Side-chain replacements in a minibinder against 6-carboxy-5,6,7,8-tetrahydropterin synthase

The starting design was a 91-residue minibinder, modelled with its strands lying against 6-carboxy-5,6,7,8-tetrahydropterin synthase from Hyphomicrobiales. All structures and binding changes described here were computed, not measured.

Target sequence: MVAQAPGLYRSTKFYDHSEGLSCCFRQWRAGHSHCRLLHGYALAFRFTFATRELDERNWCFDFGGLKPVRRWLHEMFDHTLVVAEDDPERDRLEALGAAGLADIRVLPAVGCEATARFVYLHVSGMVYGETDGRVWLESVEVAEHGGNSALYSPA

Starting binder sequence: MKRVFLKIEAKSDDGSEAEIVAADGIAYLQIKFPNGKWLVTEDDELDKLAYLVEHYESEEELEEAIEKLAEYLRKKGFKNIKYRLLKLAER

Backbone model:
Amino acid sequence: MVAQAPGLYRSTKFYDHSEGLSCCFRQWRAGHSHCRLLHGYALAFRFTFATRELDERNWCFDFGGLKPVRRWLHEMFDHTLVVAEDDPERDRLEALGAAGLADIRVLPAVGCEATARFVYLHVSGMVYGETDGRVWLESVEVAEHGGNSALYSPA
Amino acid sequence: MKRVFLKIEAKSDDGSEAEIVAADGIAYLQIKFPNGKWLVTEDDELDKLAYLVEHYESEEELEEAIEKLAEYLRKKGFKNIKYRLLKLAER
């Protein structure tokens, strides 16, 4: 063991647009934009993990342990209708779920930035739990398509 | 701010499953309903209670903060409350 304070090790995992995280949503506050209408993207996610201590195999994070993360991403964003909690049409959108036409996910907000923040918190909890706190999630980047992305990391 | 991760799980009699996660200055409540709908929400009460978990001065204060979050869930009709807390080193 080196006696001086260690640097910070980082690893990344990218779930690109081919992962099939295809969800439908609208940004109801986007007044003049067509983004106020329902539309969809195959989302991509980049996770950056960090640790001060590698495991016995000299890994930051065993990516085999990401299966619960991948499964959760699919449960949340794979062929789902994401609805903002404060959408004025929320009840009508949720009625599509009752009709068997959509799998409903109500989130506090809709958009790349909000999605990055929400995904950060959920995945952070899974990473902490999987590694008993040795590894933490440093940031999440979310892209709707190749031109636009948002990154979230805590202060 | 204390570096902690808190996860609280609970269930209601109708089969809904609730989860609160609090870490890194963020908290949310997630409810999975029996019909397949998921609701993820944030609110000011939850934020204030989660703040107490991350800003405790004693073990008693931490235990009280966790109990307040459990009561928050009970007020919403959830029971069978379980939690996991990790105290993390400073970054």

The binder's fourth strand paired with a target strand through backbone hydrogen bonds, from Trp38 and Val40 to the target's Ile104 and Val106. Its other strands and loops covered a target helix carrying Arg117, Leu121, His122 and Tyr128. Each trial altered the binder alone and was compared with the working design, the best obtained up to that point.

The first trial changed valine 40 to tyrosine. The valine packed against the target's Leu107, Pro108 and Phe118. Predicted binding was essentially unchanged, and valine was retained. Tyrosine preserved the strand pairing and hydrogen-bonded to target Trp72 and His122, but lost Pro108, so gains and losses may have cancelled.

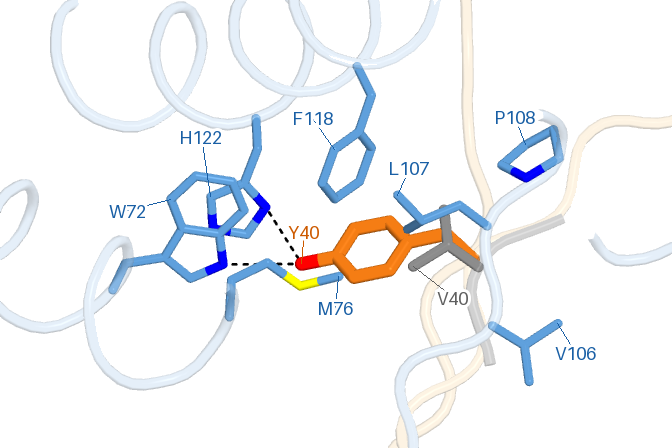
Valine 40 to tyrosine near target Trp72, Phe118 and His122, with the old side chain gray, the new one orange and target residues blue. In every panel, a dashed line is a polar contact in that particular model; the text follows the consensus of the predictions, so the two can differ.

Trial 2 changed lysine 32 to glutamate on the third strand, where the lysine only grazed the target's Glu75. The predicted effect was negative. Glutamate found no lasting partner, and placing a negative charge near Glu75 probably introduced repulsion.

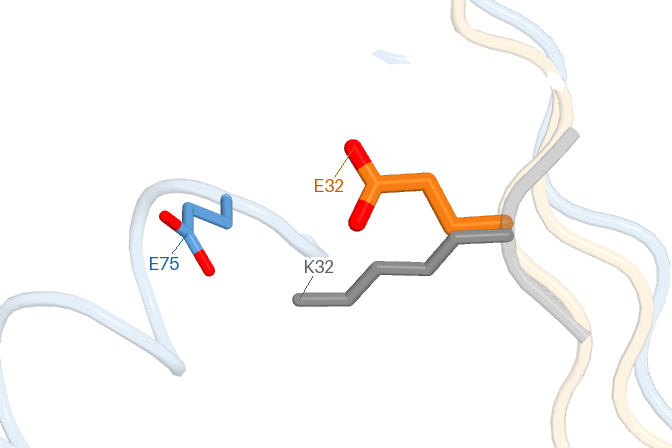
Lysine 32 to glutamate, with target Glu75.

Trial 3 combined three loop replacements: aspartate 24 to proline, glutamate 42 to alanine and leucine 88 to phenylalanine. On the target, the aspartate hydrogen-bonded to Tyr120 and Tyr128, the glutamate formed a salt bridge with Arg117, and the leucine rested on Tyr128. Predicted binding was greatly reduced. Phenylalanine added contact with target Gly133, but proline and alanine could not sustain the polar interactions, and binder Arg3 lost its hydrogen bond to Tyr128. These combined losses were a plausible cause.

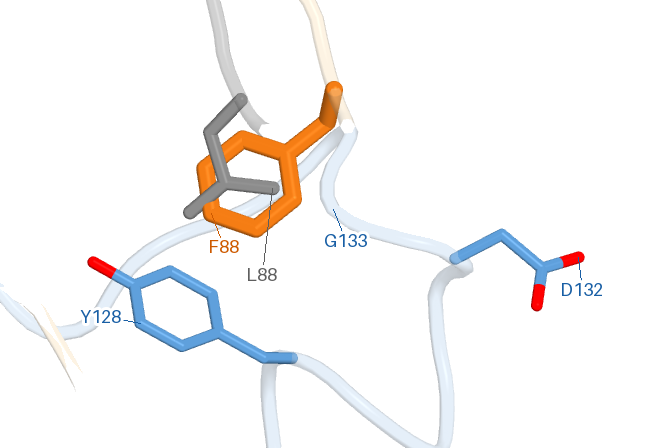
Leucine 88 to phenylalanine, with target Tyr128, Asp132 and Gly133.

In trial 4, the replacements were tyrosine 28 to glutamine, valine 40 to alanine and arginine 91 to leucine. The tyrosine had contacted target Leu121 and His122, the valine Leu107, Pro108 and Phe118, and the arginine Tyr128 and Trp136. This variant was expected to be a weaker binder. Glutamine kept only Leu121, alanine kept only its backbone pairing, and leucine disengaged. New polar contacts elsewhere apparently did not make up for the thinner packing.

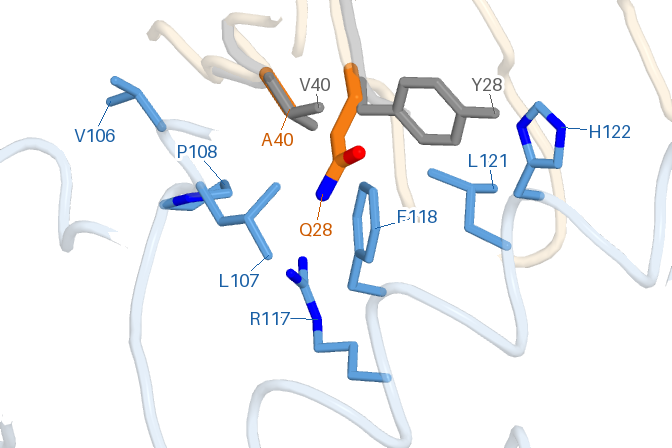
Valine 40 to alanine and tyrosine 28 to glutamine, with target Leu107, Phe118, Leu121 and His122.

Trial 5 changed lysine 37 to methionine. This fourth-strand lysine touched the target's Ile104 and formed a salt bridge with Glu94, but also lay near the positive Arg90. The replacement was predicted to be neutral and was not adopted. Methionine packed against Glu94 and Ile104, and removing an attraction together with a repulsion may have left the balance intact.

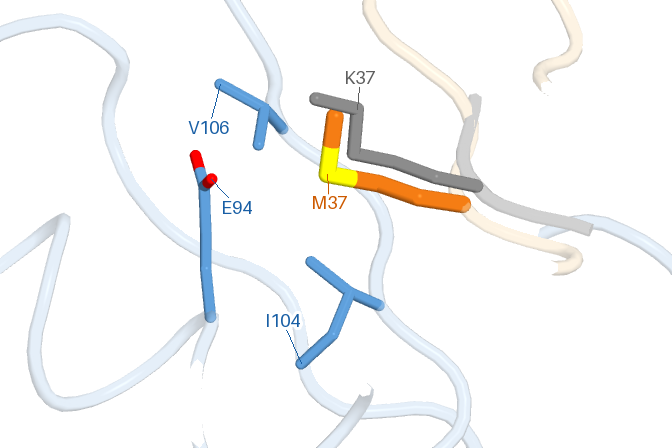
Lysine 37 to methionine, with target Glu94, Ile104 and Val106.

Trial 6 changed valine 21 to leucine, aspartate 24 to glutamate and tryptophan 38 to isoleucine. The valine had touched target Leu121, the aspartate Tyr120, Tyr128 and Pro154, and the tryptophan Trp72, Glu75, Met76 and Arg105. Predicted binding was improved, and all three replacements entered the working design. Leucine additionally reached His122, glutamate kept Pro154 without the hydrogen bonds, and isoleucine gave up Trp72 while preserving the strand pairing. Binder Tyr28 switched its hydrogen bond from target His122 to Arg117, and binder Lys32 formed a salt bridge with Glu75. The gain may have reflected this wider rearrangement and could not be assigned to one replacement.

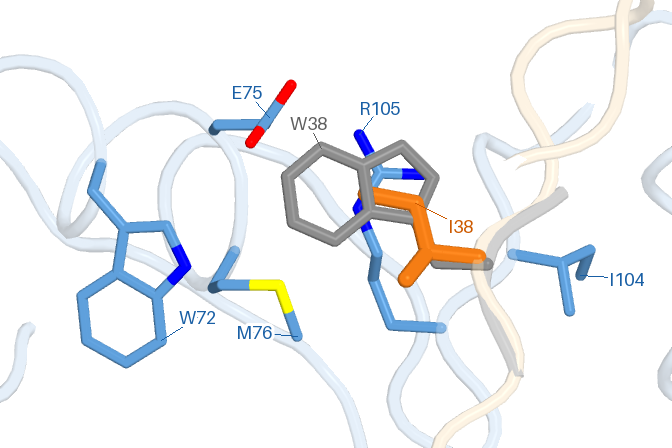
Tryptophan 38 to isoleucine, with target Trp72, Glu75, Met76 and Arg105.

Trial 7 changed isoleucine 26 to valine, glutamate 42 to glutamine and leucine 86 to alanine. On the target, the isoleucine covered Arg117, Leu121 and Tyr152, the glutamate paired with Arg117, and the leucine met Tyr128. The set was predicted to destabilize the complex. Alanine still touched Tyr128, but valine fell short of Tyr152, and both the salt bridge and binder Tyr28's hydrogen bond to Arg117 disappeared. A looser hold around that arginine was a likely contributor.

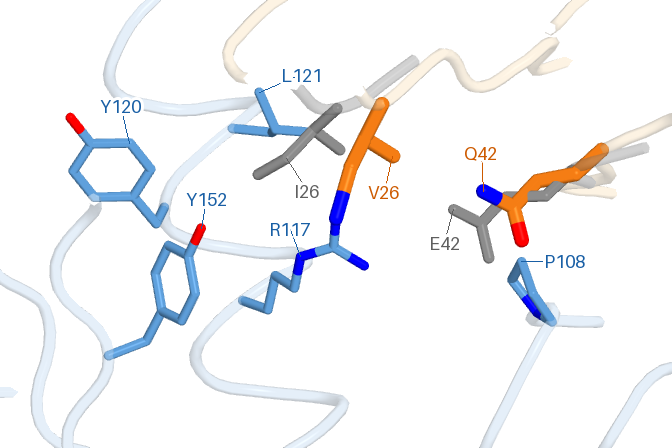
Isoleucine 26 to valine and glutamate 42 to glutamine, with target Pro108, Arg117, Leu121 and Tyr152.

Trial 8 changed phenylalanine 5 to tyrosine, at a first-strand position lying on the target's Gly125 and Tyr128. Predicted binding stayed about level, so phenylalanine remained. Tyrosine kept that packing and hydrogen-bonded to the backbone of target Leu121, perhaps gaining only enough to repay the cost of stripping water from its hydroxyl.

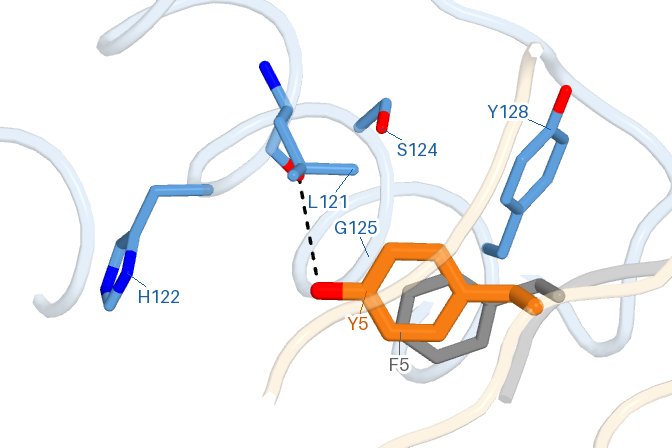
Phenylalanine 5 to tyrosine, with target Leu121, Gly125 and Tyr128.

In trial 9, leucine 86 to isoleucine altered a fifth-strand residue resting on target Tyr128. The predicted effect was negligible, and the working design stood. Isoleucine kept Tyr128 and also touched Asp132, suggesting that either branched hydrophobic side chain suited the site.

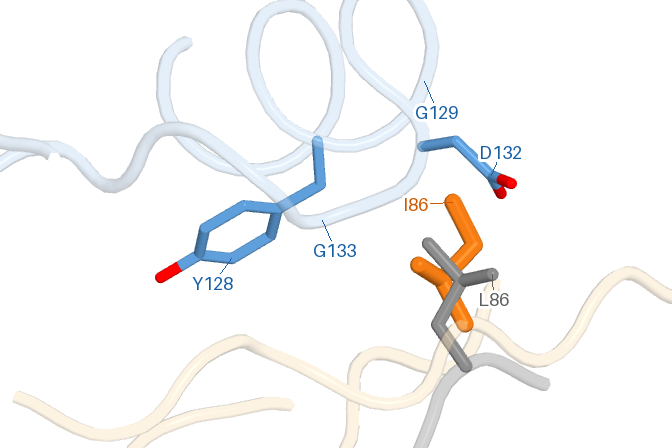
Leucine 86 to isoleucine, with target Tyr128 and Asp132.

Trial 10 changed leucine 21 to serine, glutamate 42 to asparagine and leucine 86 to glutamine. Their target partners had been Leu121 and His122, Pro108 and Arg117, and Tyr128, respectively. The combination was predicted to be deleterious. Serine made no stable contact, and the other two merely brushed the surface. Losing hydrophobic cover on the helix along with the salt bridge probably accounted for the decline.

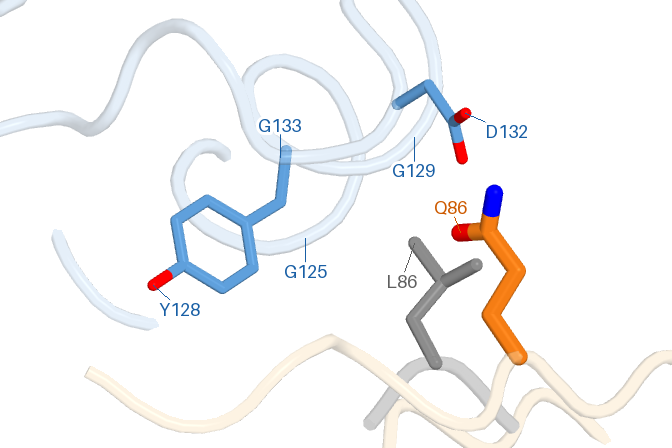
Leucine 86 to glutamine, with target Gly125, Tyr128 and Gly129.

Trial 11 introduced alanine 22 to glutamate, leucine 86 to methionine and leucine 88 to glutamate. The alanine lay at the fringe of target Leu121, and both leucines packed against Tyr128. Predicted binding was reduced. Glutamate 88 still met Tyr128, but methionine hardly did, and glutamate 22 had no regular partner. Binder Leu21 and Ile26 also lost target Leu121 and Tyr152, respectively, suggesting a poorer fit beyond the altered sites.

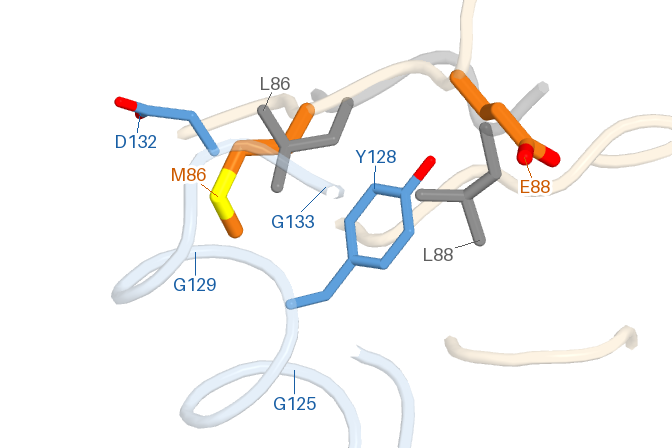
Leucine 86 to methionine and leucine 88 to glutamate, with target Tyr128, Gly129 and Asp132.

Trial 12 changed phenylalanine 5 to tryptophan, alanine 22 to proline and arginine 91 to lysine. On the target, the phenylalanine covered Gly125 and Tyr128, the alanine skimmed Leu121, and the arginine lay against Trp136. A weaker binder was expected from this combination. Tryptophan hydrogen-bonded to the Gly125 backbone and lysine to Tyr128, yet binder Leu21, Ile26 and Glu42 each lost packing. Proline, which lacks a backbone amide hydrogen, may have distorted the second strand, or the larger ring may have displaced the sheet.

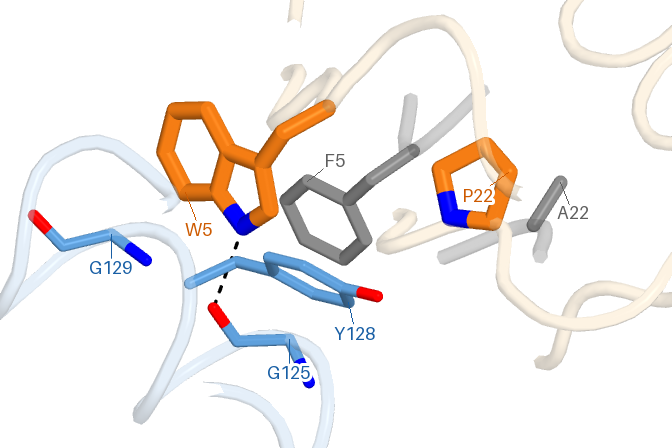
Phenylalanine 5 to tryptophan and alanine 22 to proline, with target Gly125, Tyr128 and Gly129.

Trial 13 changed glutamate 19 to asparagine, arginine 84 to phenylalanine and arginine 91 to alanine. The glutamate was marginally in contact with target His122, arginine 84 formed a salt bridge with Asp132, and arginine 91 touched Trp136. The predicted effect was negative. None of the new residues engaged the target consistently, and the missing arginine contacts seemed the likeliest explanation.

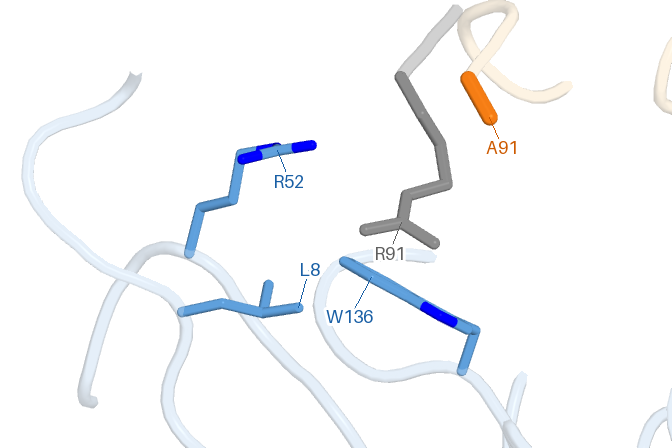
Arginine 91 to alanine, with target Leu8, Arg52 and Trp136.

Trial 14 changed leucine 39 to glutamine on the pairing strand, where the leucine packed against target Val106. The result was predicted to be neutral, and leucine stayed. Glutamine maintained that contact and hydrogen-bonded to target Arg90, suggesting that the site tolerated a polar group without rewarding it.

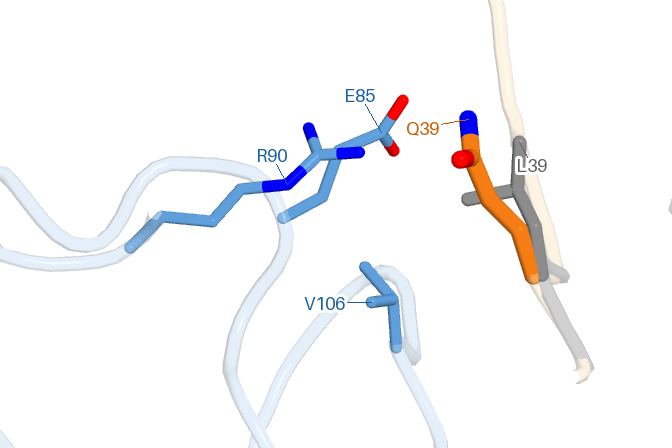
Leucine 39 to glutamine, with target Glu85, Arg90 and Val106.

Trial 15 changed tyrosine 83 to histidine, at a fifth-strand position with no persistent target contact. Predicted binding was unchanged, as was the working design. Histidine likewise stayed clear of the target, which probably explained the lack of effect.

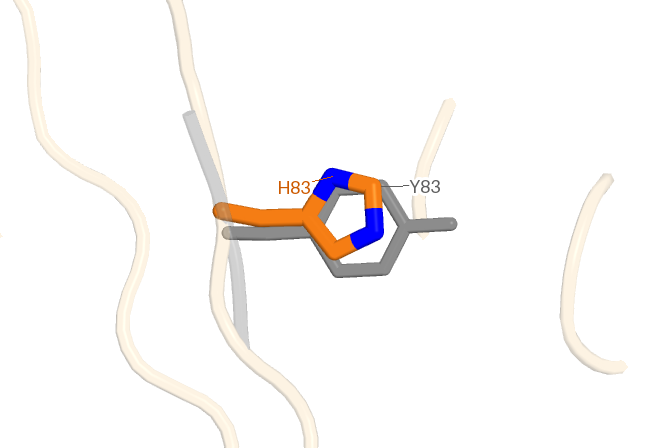
Tyrosine 83 to histidine, with no target residue near enough to be drawn.

Trial 16 changed alanine 89 to proline in the terminal loop, where the alanine had no stable partner on the target. The replacement was predicted to stabilize the complex and joined the working design. Proline packed against target Gly133. Its ring also restricts the backbone, and may have held the loop in a shape suited to binding.

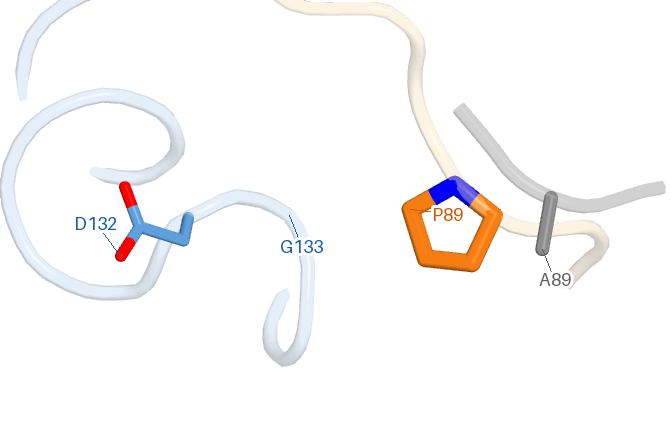
Alanine 89 to proline, with target Asp132 and Gly133.

Trial 17 changed glutamate 19 to glutamine on the second strand, at the edge of target His122. Predicted binding was about the same, and glutamate was kept. Glutamine touched His122 just as lightly, so the charge here appeared to matter little.

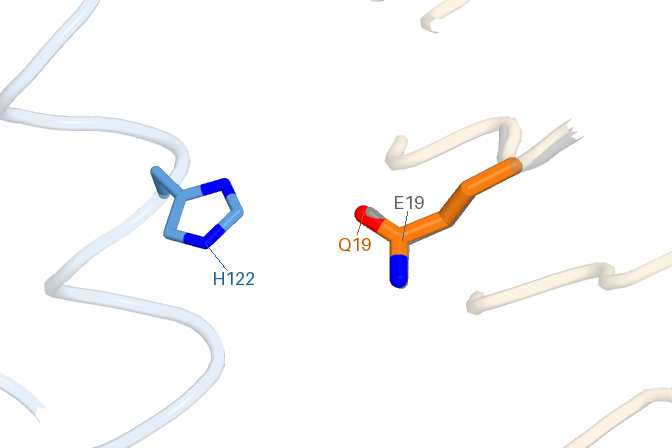
Glutamate 19 to glutamine, with target His122.

Trial 18 changed glutamate 24 to aspartate, isoleucine 38 to tryptophan and glutamate 42 to proline. In the working design, glutamate 24 packed against target Tyr120 and Pro154 and hydrogen-bonded to Tyr128. The isoleucine touched Glu75, Met76 and Arg105, and glutamate 42 paired with Arg117. The set was predicted to be deleterious. Aspartate hydrogen-bonded to both tyrosines and tryptophan regained Trp72, but the salt bridges to Arg117 and from binder Lys32 to Glu75 were lost. Those losses may have been responsible, although the proline prevented a clean test of the two reversions.

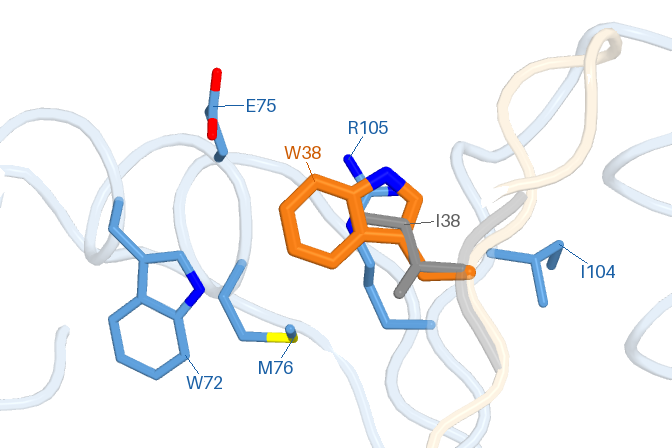
Isoleucine 38 to tryptophan, with target Trp72, Glu75, Met76 and Arg105.

The best design overall came from trial 16 and was expected to be a much stronger binder than the start, with a confidently predicted interface. It carried valine 21 to leucine, aspartate 24 to glutamate, tryptophan 38 to isoleucine and alanine 89 to proline.

Final binder sequence: MKRVFLKIEAKSDDGSEAEILAAEGIAYLQIKFPNGKILVTEDDELDKLAYLVEHYESEEELEEAIEKLAEYLRKKGFKNIKYRLLKLPER

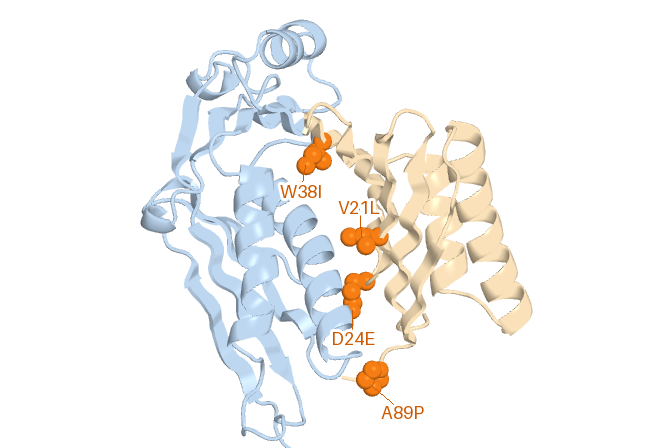
The final complex, with the target pale blue, the binder pale orange and side chains differing from the start as orange spheres.

Overall, the predictions favored a binder that paired Ile38 and Val40 with the target strand at Ile104 and Val106, and covered the neighbouring helix with hydrophobic side chains. Binder Leu21, Ile26 and Tyr28 surrounded target Leu121, while Phe5, Leu86 and Leu88 gathered around Tyr128. Glutamate at 24 and a rigid proline at 89 completed the preferred loops. Complementary charges were also favored, with binder Lys32 facing Glu75, Glu42 facing Arg117 and Arg84 facing Asp132. Every variant lacking Glu42 had reduced predicted binding, though each carried other replacements too.

The clearest thing to avoid was a negative charge at binder position 32. Combinations that shrank the packing side chains or made them polar, removed Arg91, or put proline at 22, 24 or 42 were also disfavored. Extra hydrogen bonds from positions 5, 39 or 40 were tolerated but brought no clear predicted gain.